# Designing a minibinder against a carboxypeptidase-like regulatory domain

The target was a carboxypeptidase-like regulatory domain-containing protein from Gammaproteobacteria.

Target sequence: LCSFLAQSQQILKGRLIAEDTRLPVNAASIYLSNTSAGTISKNDGSFQIHPFPNGRYDLVVSVLGFETYVIAVQSNKLPDFLEIVLKPKVND

Starting minibinder: SMSPEEIKEAIAITKAEIQIVKALIKIAIAIIEGIMDALEELAEEEESEETEEETRKLLSQLEGAASILEGLFALDRILQEMLDDLEEELAQ

Co-folded model of the target and the binder:
Amino acid sequence: LCSFLAQSQQILKGRLIAEDTRLPVNAASIYLSNTSAGTISKNDGSFQIHPFPNGRYDLVVSVLGFETYVIAVQSNKLPDFLEIVLKPKVND
Amino acid sequence: SMSPEEIKEAIAITKAEIQIVKALIKIAIAIIEGIMDALEELAEEEESEETEEETRKLLSQLEGAASILEGLFALDRILQEMLDDLEEELAQ
Repeated sequence: LCSFLAQSQQILKGRLIAEDTRLPVNAASIYLSNTSAGTISKNDGSFQIHPFPNGRYDLVVSVLGFETYVIAVQSNKLPDFLEIVLKPKVND
Repeated sequence: SMSPEEIKEAIAITKAEIQIVKALIKIAIAIIEGIMDALEELAEEEESEETEEETRKLLSQLEGAASILEGLFALDRILQEMLDDLEEELAQ
């Protein structure tokens, strides 16, 4: 019974880390392009999208001071944990 | 103890609410991106009391917009759960 419901509700979990400081990145927008599915990263950089919708999507990470990060994700190939390293935007 | 007709009406209303929330999410994301663009342009200007005050104002607006977006994502999850429950009830 619980196993049946768990199969229909998939989760993408992950964390955002700044490349330069290796510190977590909070308050980042993480969303699936062309959907209403998304979330905001927490103070420890963690995020989750639950339930993860069936199909293939572009996951978009947008936050002040960092280059926008985009990666393709599929509901049938979700990683156990997605660590994303964000590149700071460079002045000069 | 809703009749099938009442359940169908509730489904239609919930679907309409989901479409509204999806539109609001798109708007919120666009606003956040606009604020981030403004902050990046401002960072290229020479520092002054005026640019520092404008930066603080834009950062406050960004925090508010991000909070609204987080709420919209949460509302979408609630509405999707309601829709699933209604459709399951109708199907029995």

Every structure and binding outcome described here was computed, and none was measured.

## E40Q

The first mutant replaced E40, on the binder's first helix, which formed a salt bridge with the target's K89. The predicted call on E40Q was a large loss of binding, so the starting sequence remained the working design.

The mutant could not be placed reliably on the target. Glutamine is about the size of glutamate but neutral, which suggests that the charge pairing mattered.

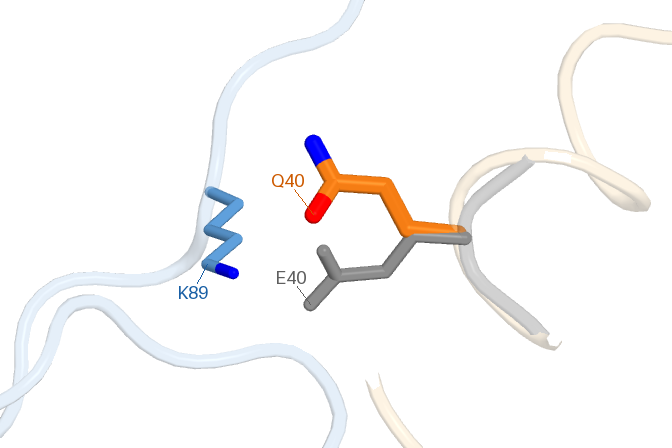
E40Q laid onto the earlier pose beside target K89, with the old side chain in gray, the new one in orange and target residues in blue. In every panel, a dashed line is a polar contact in that particular model; only those that persist from model to model count as bonds in the text.

## L39E

Next door, binder L39 rested against L64 in a target loop. Versus the working design, L39E was predicted to bind far worse, and it was dropped.

No dependable pose emerged. A carboxylate is costly to bury against a leucine, so this spot probably needed a hydrophobic partner.

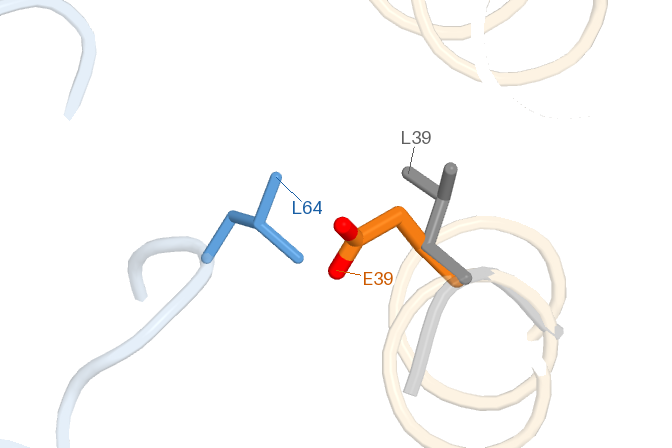
L39E laid onto the earlier pose, with target L64.

## E40D and F73W

This mutant shortened the binder's salt-bridging E40 and enlarged F73, on the second helix, which lay across the target's S36 to T39. The expectation from modelling was that the pair weakened binding, and neither was kept.

The binding mode became uncertain. Aspartate may have fallen short of target K89, or tryptophan may have been too bulky, but the effects could not be separated.

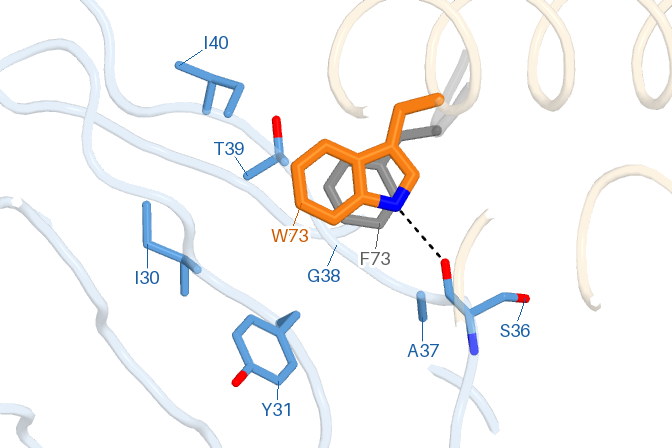
F73W with target I30, Y31 and S36 through I40.

## R77N

Binder R77, on the second helix, only grazed the target's G38 and H50. Following R77N, the target was predicted to be bound far more weakly, and arginine stayed.

The model found no convincing arrangement for the complex. Such light contacts did not explain the loss, although asparagine's poor fit in helices may have contributed.

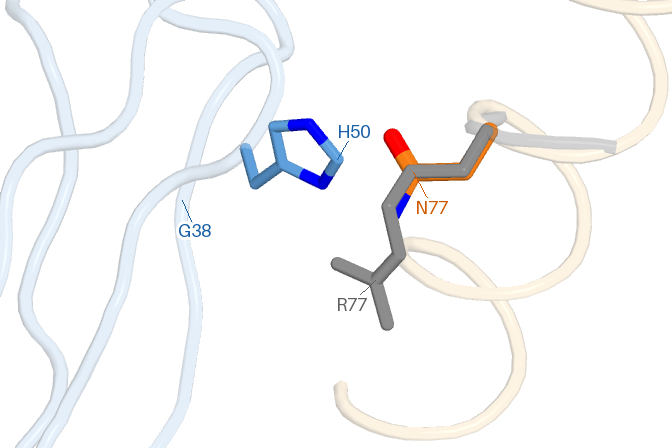
R77N laid onto the earlier pose, with target G38 and H50.

## A66L

Binder A66, also on the second helix, brushed I40 on a target strand. With A66L, the binder was expected to bind much more tightly, and this mutant became the working design.

Leucine reached the target's A27 as well as I40, though both contacts were light. It may have filled a hydrophobic gap or steadied the binder's helices, since the contacts alone hardly accounted for so large a gain.

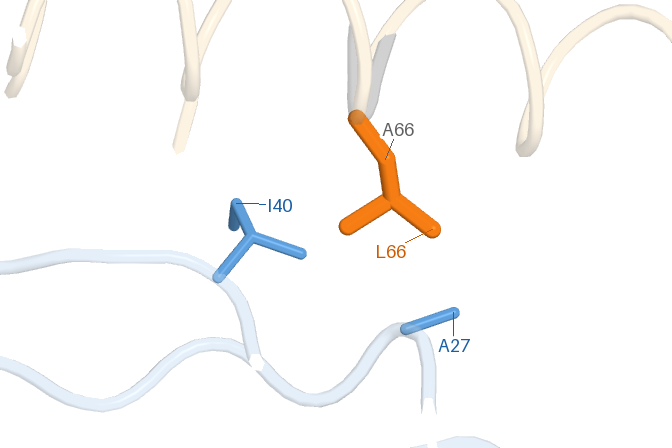
A66L with target A27 and I40.

## E33F, E70F and E88I

Three binder glutamates became hydrophobic. E33 had skimmed target Y31, E70 had leaned on target I40, and E88 had no lasting contact. By prediction, the combination left the binder holding the target far less tightly, and it was discarded.

Its position on the target was unresolved. The new rings might have crowded the interface, but no single substitution could be blamed.

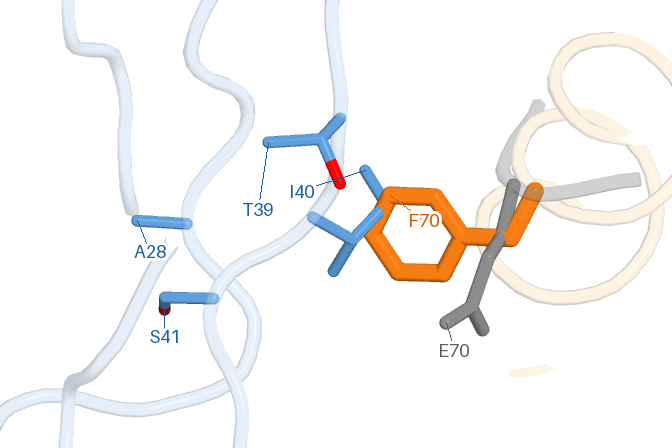
E70F laid onto the earlier pose, with target A28, T39, I40 and S41.

## R77S

In the working design, binder R77 now hydrogen-bonded to the backbone of target G38 and lay against H50. The predicted call on R77S was essentially no change in binding, so it was not adopted here.

Serine lost that bond and only brushed the target's H50 and P51. Arginine's contacts therefore looked dispensable. The earlier asparagine result may have been specific to that residue, or to a binder still lacking L66.

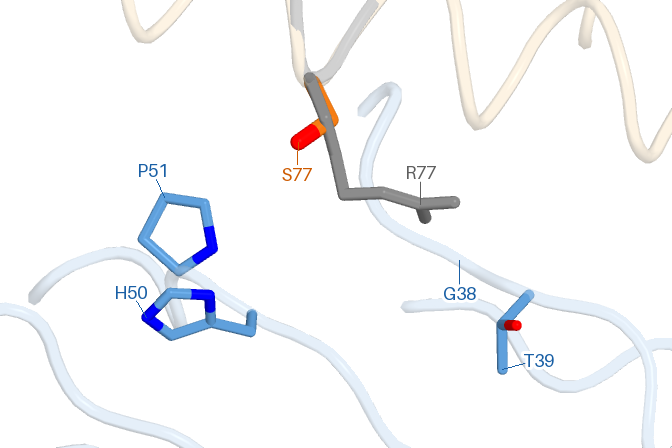
R77S with target G38, T39, H50 and P51.

## E40R and F73L

This mutant reversed the charge of binder E40, the partner of target K89, and removed the ring of F73, which now covered target Y31 as well as S36 to T39. Versus the working design, it was predicted to bind far worse and was set aside.

There was no trustworthy pose. Arginine would be expected to repel lysine, and leucine offers less flat surface than phenylalanine, so either could have been responsible.

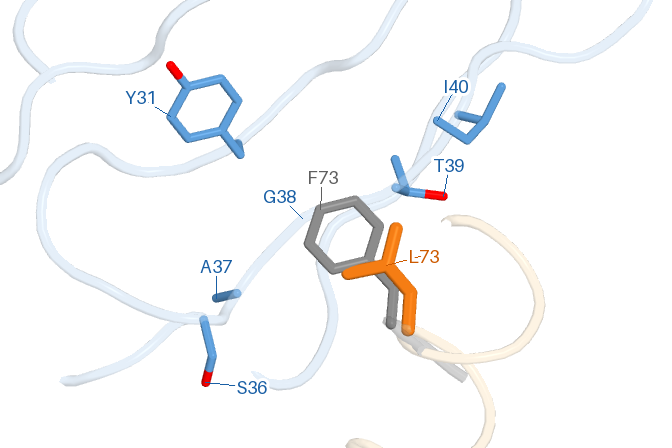
F73L laid onto the earlier pose, with target Y31 and S36 through I40.

## M36E, E44K and E45M

Binder M36, on the first helix, sat against the target's V63 and L64. E44 barely reached target N91, and E45, in the binder's loop, had no steady partner. The modelled verdict was that these substitutions left binding about unchanged, and none was carried forward.

The new E36 kept the contact with target L64 and hydrogen-bonded to its backbone and to S62, while K44 and M45 made no lasting contacts. Polar bonds may have compensated for lost packing against target V63.

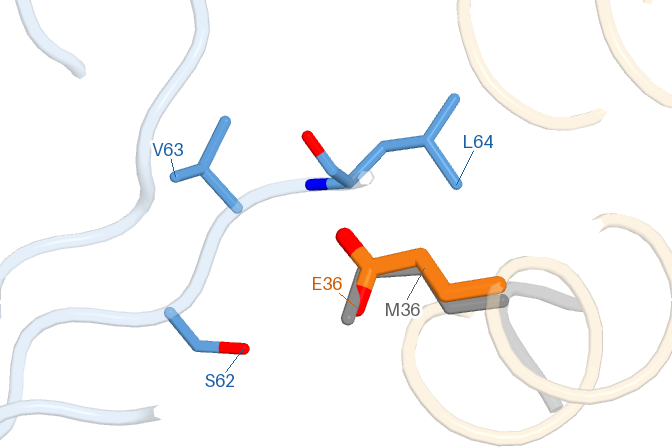
M36E with target S62, V63 and L64.

## E70F, D84L and E88W

Binder E70, which touched target I40, again became phenylalanine. Further along the helix, D84 and E88, neither in steady contact, also turned hydrophobic. Following these substitutions, the target was predicted to be bound far less well, and the working design stood.

The complex was again poorly defined. Both mutants containing E70F had fared badly, which cast suspicion on it, though both had also altered E88.

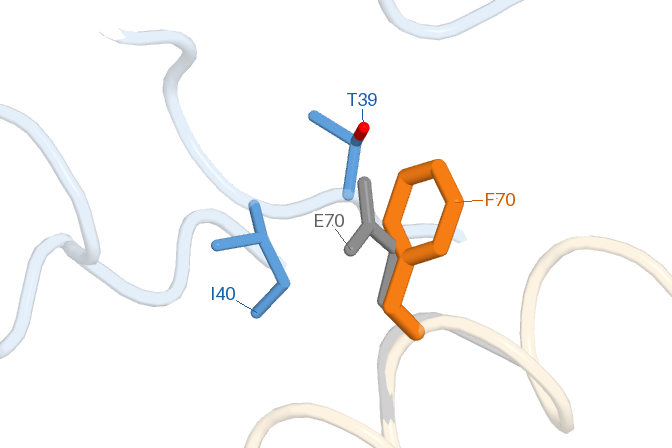
E70F laid onto the earlier pose, with target T39 and I40.

## E70L

Here only binder E70, the neighbour of target I40, was changed. With E70L, the binder was expected to bind much less tightly, so glutamate was retained.

Leucine still lay against target I40, and the contacts did not explain the drop. Considering the phenylalanine mutants too, the position may have preferred a side chain whose stem could touch isoleucine while its charged tip stayed in water.

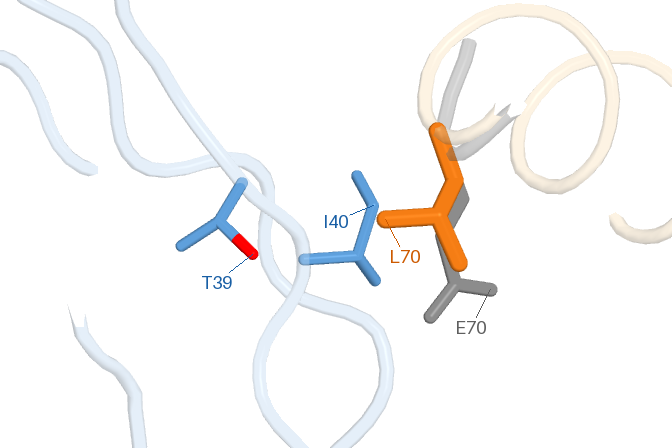
E70L with target T39 and I40.

## L59Q and F73T

Binder L59, on the second helix, lightly touched target L64, while F73 spanned target Y31 and S36 to T39. In the prediction, making both polar left the binder gripping the target far more weakly, and the pair was dropped.

The mutant had no well-defined placement. Threonine probably could not cover the same surface as the ring. Every replacement of F73 had accompanied a predicted loss, but always alongside another substitution.

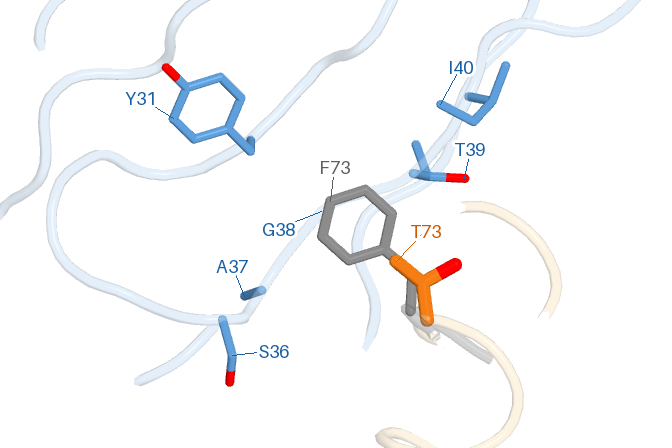
F73T laid onto the earlier pose, with target Y31 and S36 through I40.

## M36H and D84N

This mutant changed binder M36, which lay against target V63 and L64, and D84, which had no steady contact. The predicted call was enhanced binding, and both substitutions entered the working design.

Histidine kept both hydrophobic contacts and added a hydrogen bond to the backbone of target L64. Nearby, binder E33 gained a hydrogen bond to target S62, while N84 remained unengaged. Histidine seemed to combine methionine's packing with the backbone bonding seen for glutamate, making it the likelier contributor, although it was not tested alone.

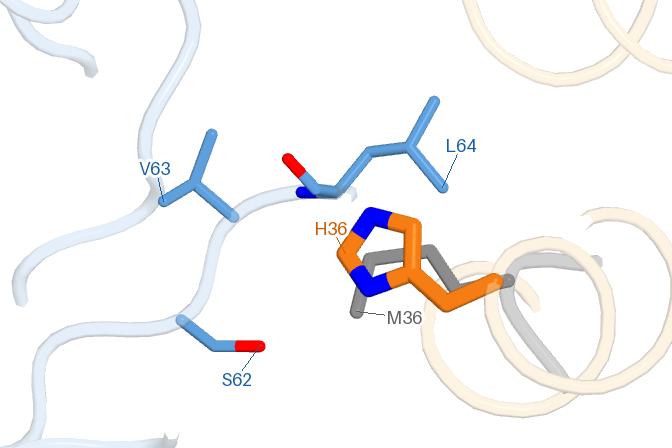
M36H with target S62, V63 and L64.

## I25V, R77S and E81I

Binder I25, on the first helix, touched target S36. On the second, R77 bonded to the backbone of target G38, and E81 had no stable partner. Versus the working design, the triple mutant was predicted to bind better, and all three substitutions were kept.

V25 still touched target S36, S77 hydrogen-bonded to the backbone of target H50, and I81 settled against target P51. Isoleucine suits proline's nonpolar ring, and the small serine may have let the helix approach it. Since R77S alone had been neutral earlier, the gain plausibly involved its companions.

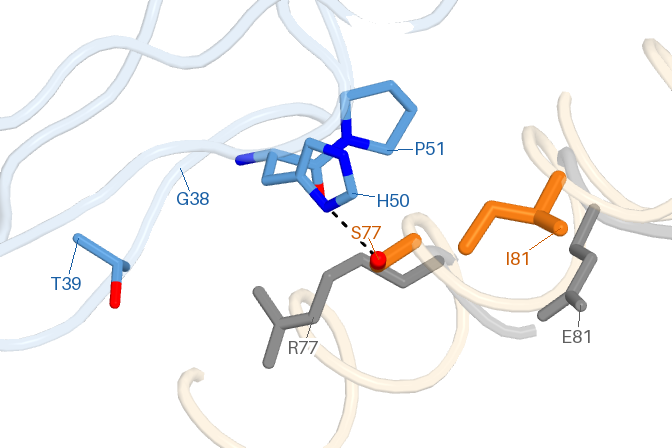
R77S and E81I with target G38, T39, H50 and P51.

## K22L and E33D

On the binder's first helix, K22 hydrogen-bonded to the backbone of target N34 and lay along T35 and S36, while E33 bonded to target S62. The computed expectation was that K22L with E33D left binding much the same, and the working design was unchanged.

L22 preserved the packing without the hydrogen bond, and the shorter D33 only grazed target S62. Neither bond appeared essential.

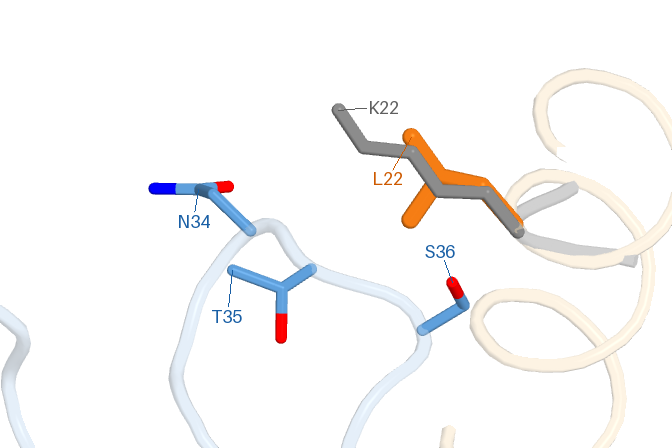
K22L with target N34, T35 and S36.

## I32V and N84K

Binder I32, on the first helix, just touched target S29, and N84 just touched target Q9. Following I32V and N84K, the target was predicted to be bound about as well as before, so neither was adopted.

V32 lost its contact, while K84 reached target S8 and hydrogen-bonded to the backbone of Q7. These peripheral changes may have been minor, or may have cancelled out.

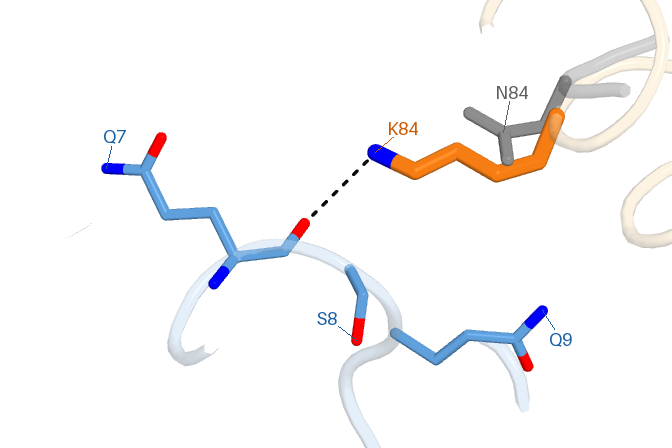
N84K with target Q7, S8 and Q9.

## What this target wants from a binder

The best design carried I25V, M36H, A66L, R77S, E81I and D84N. It was predicted to bind far better than the starting sequence, with a confidently modelled interface.

Final sequence: SMSPEEIKEAIAITKAEIQIVKALVKIAIAIIEGIHDALEELAEEEESEETEEETRKLLSQLEGALSILEGLFALDSILQIMLNDLEEELAQ

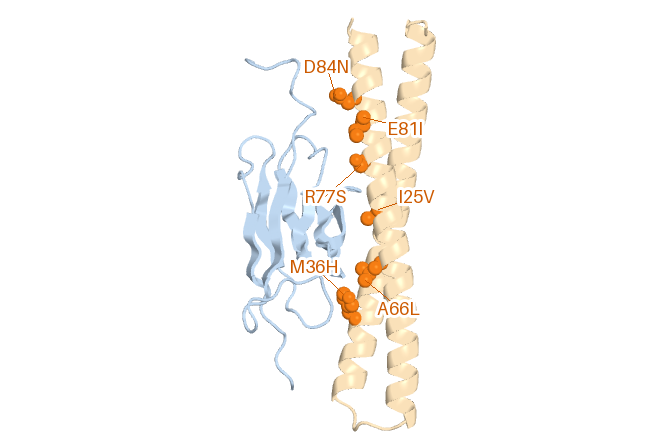
The whole final complex, with the target in pale blue, the binder in pale orange and side chains that differ from the start as orange spheres.

On the binder's first helix, the predictions favored glutamate at 40 to pair with target K89, and leucine at 39 against target L64, which binder L62 also touched. At 36 they favored a side chain able both to pack against that loop and to bond to its backbone, as histidine did. Binder K22, V25 and I29 covered target N34 to S36 and Y31, and the hydrogen bonds from K22 and E33 seemed optional.

On the second helix, they favored leucine at 66, the clearest single gain, with L69 and E70 also meeting target I40. Phenylalanine at 73 appeared best left across target Y31 and S36 to T39, beside D76 and its hydrogen bond to target S36. Serine at 77 and isoleucine at 81 suited the target's H50 and P51 as part of a combined change.

The predictions argued against removing the negative charge at binder position 40, introducing one at 39, placing asparagine at 77 or making 70 hydrophobic. Replacing F73 also looked risky, though it was never tested alone.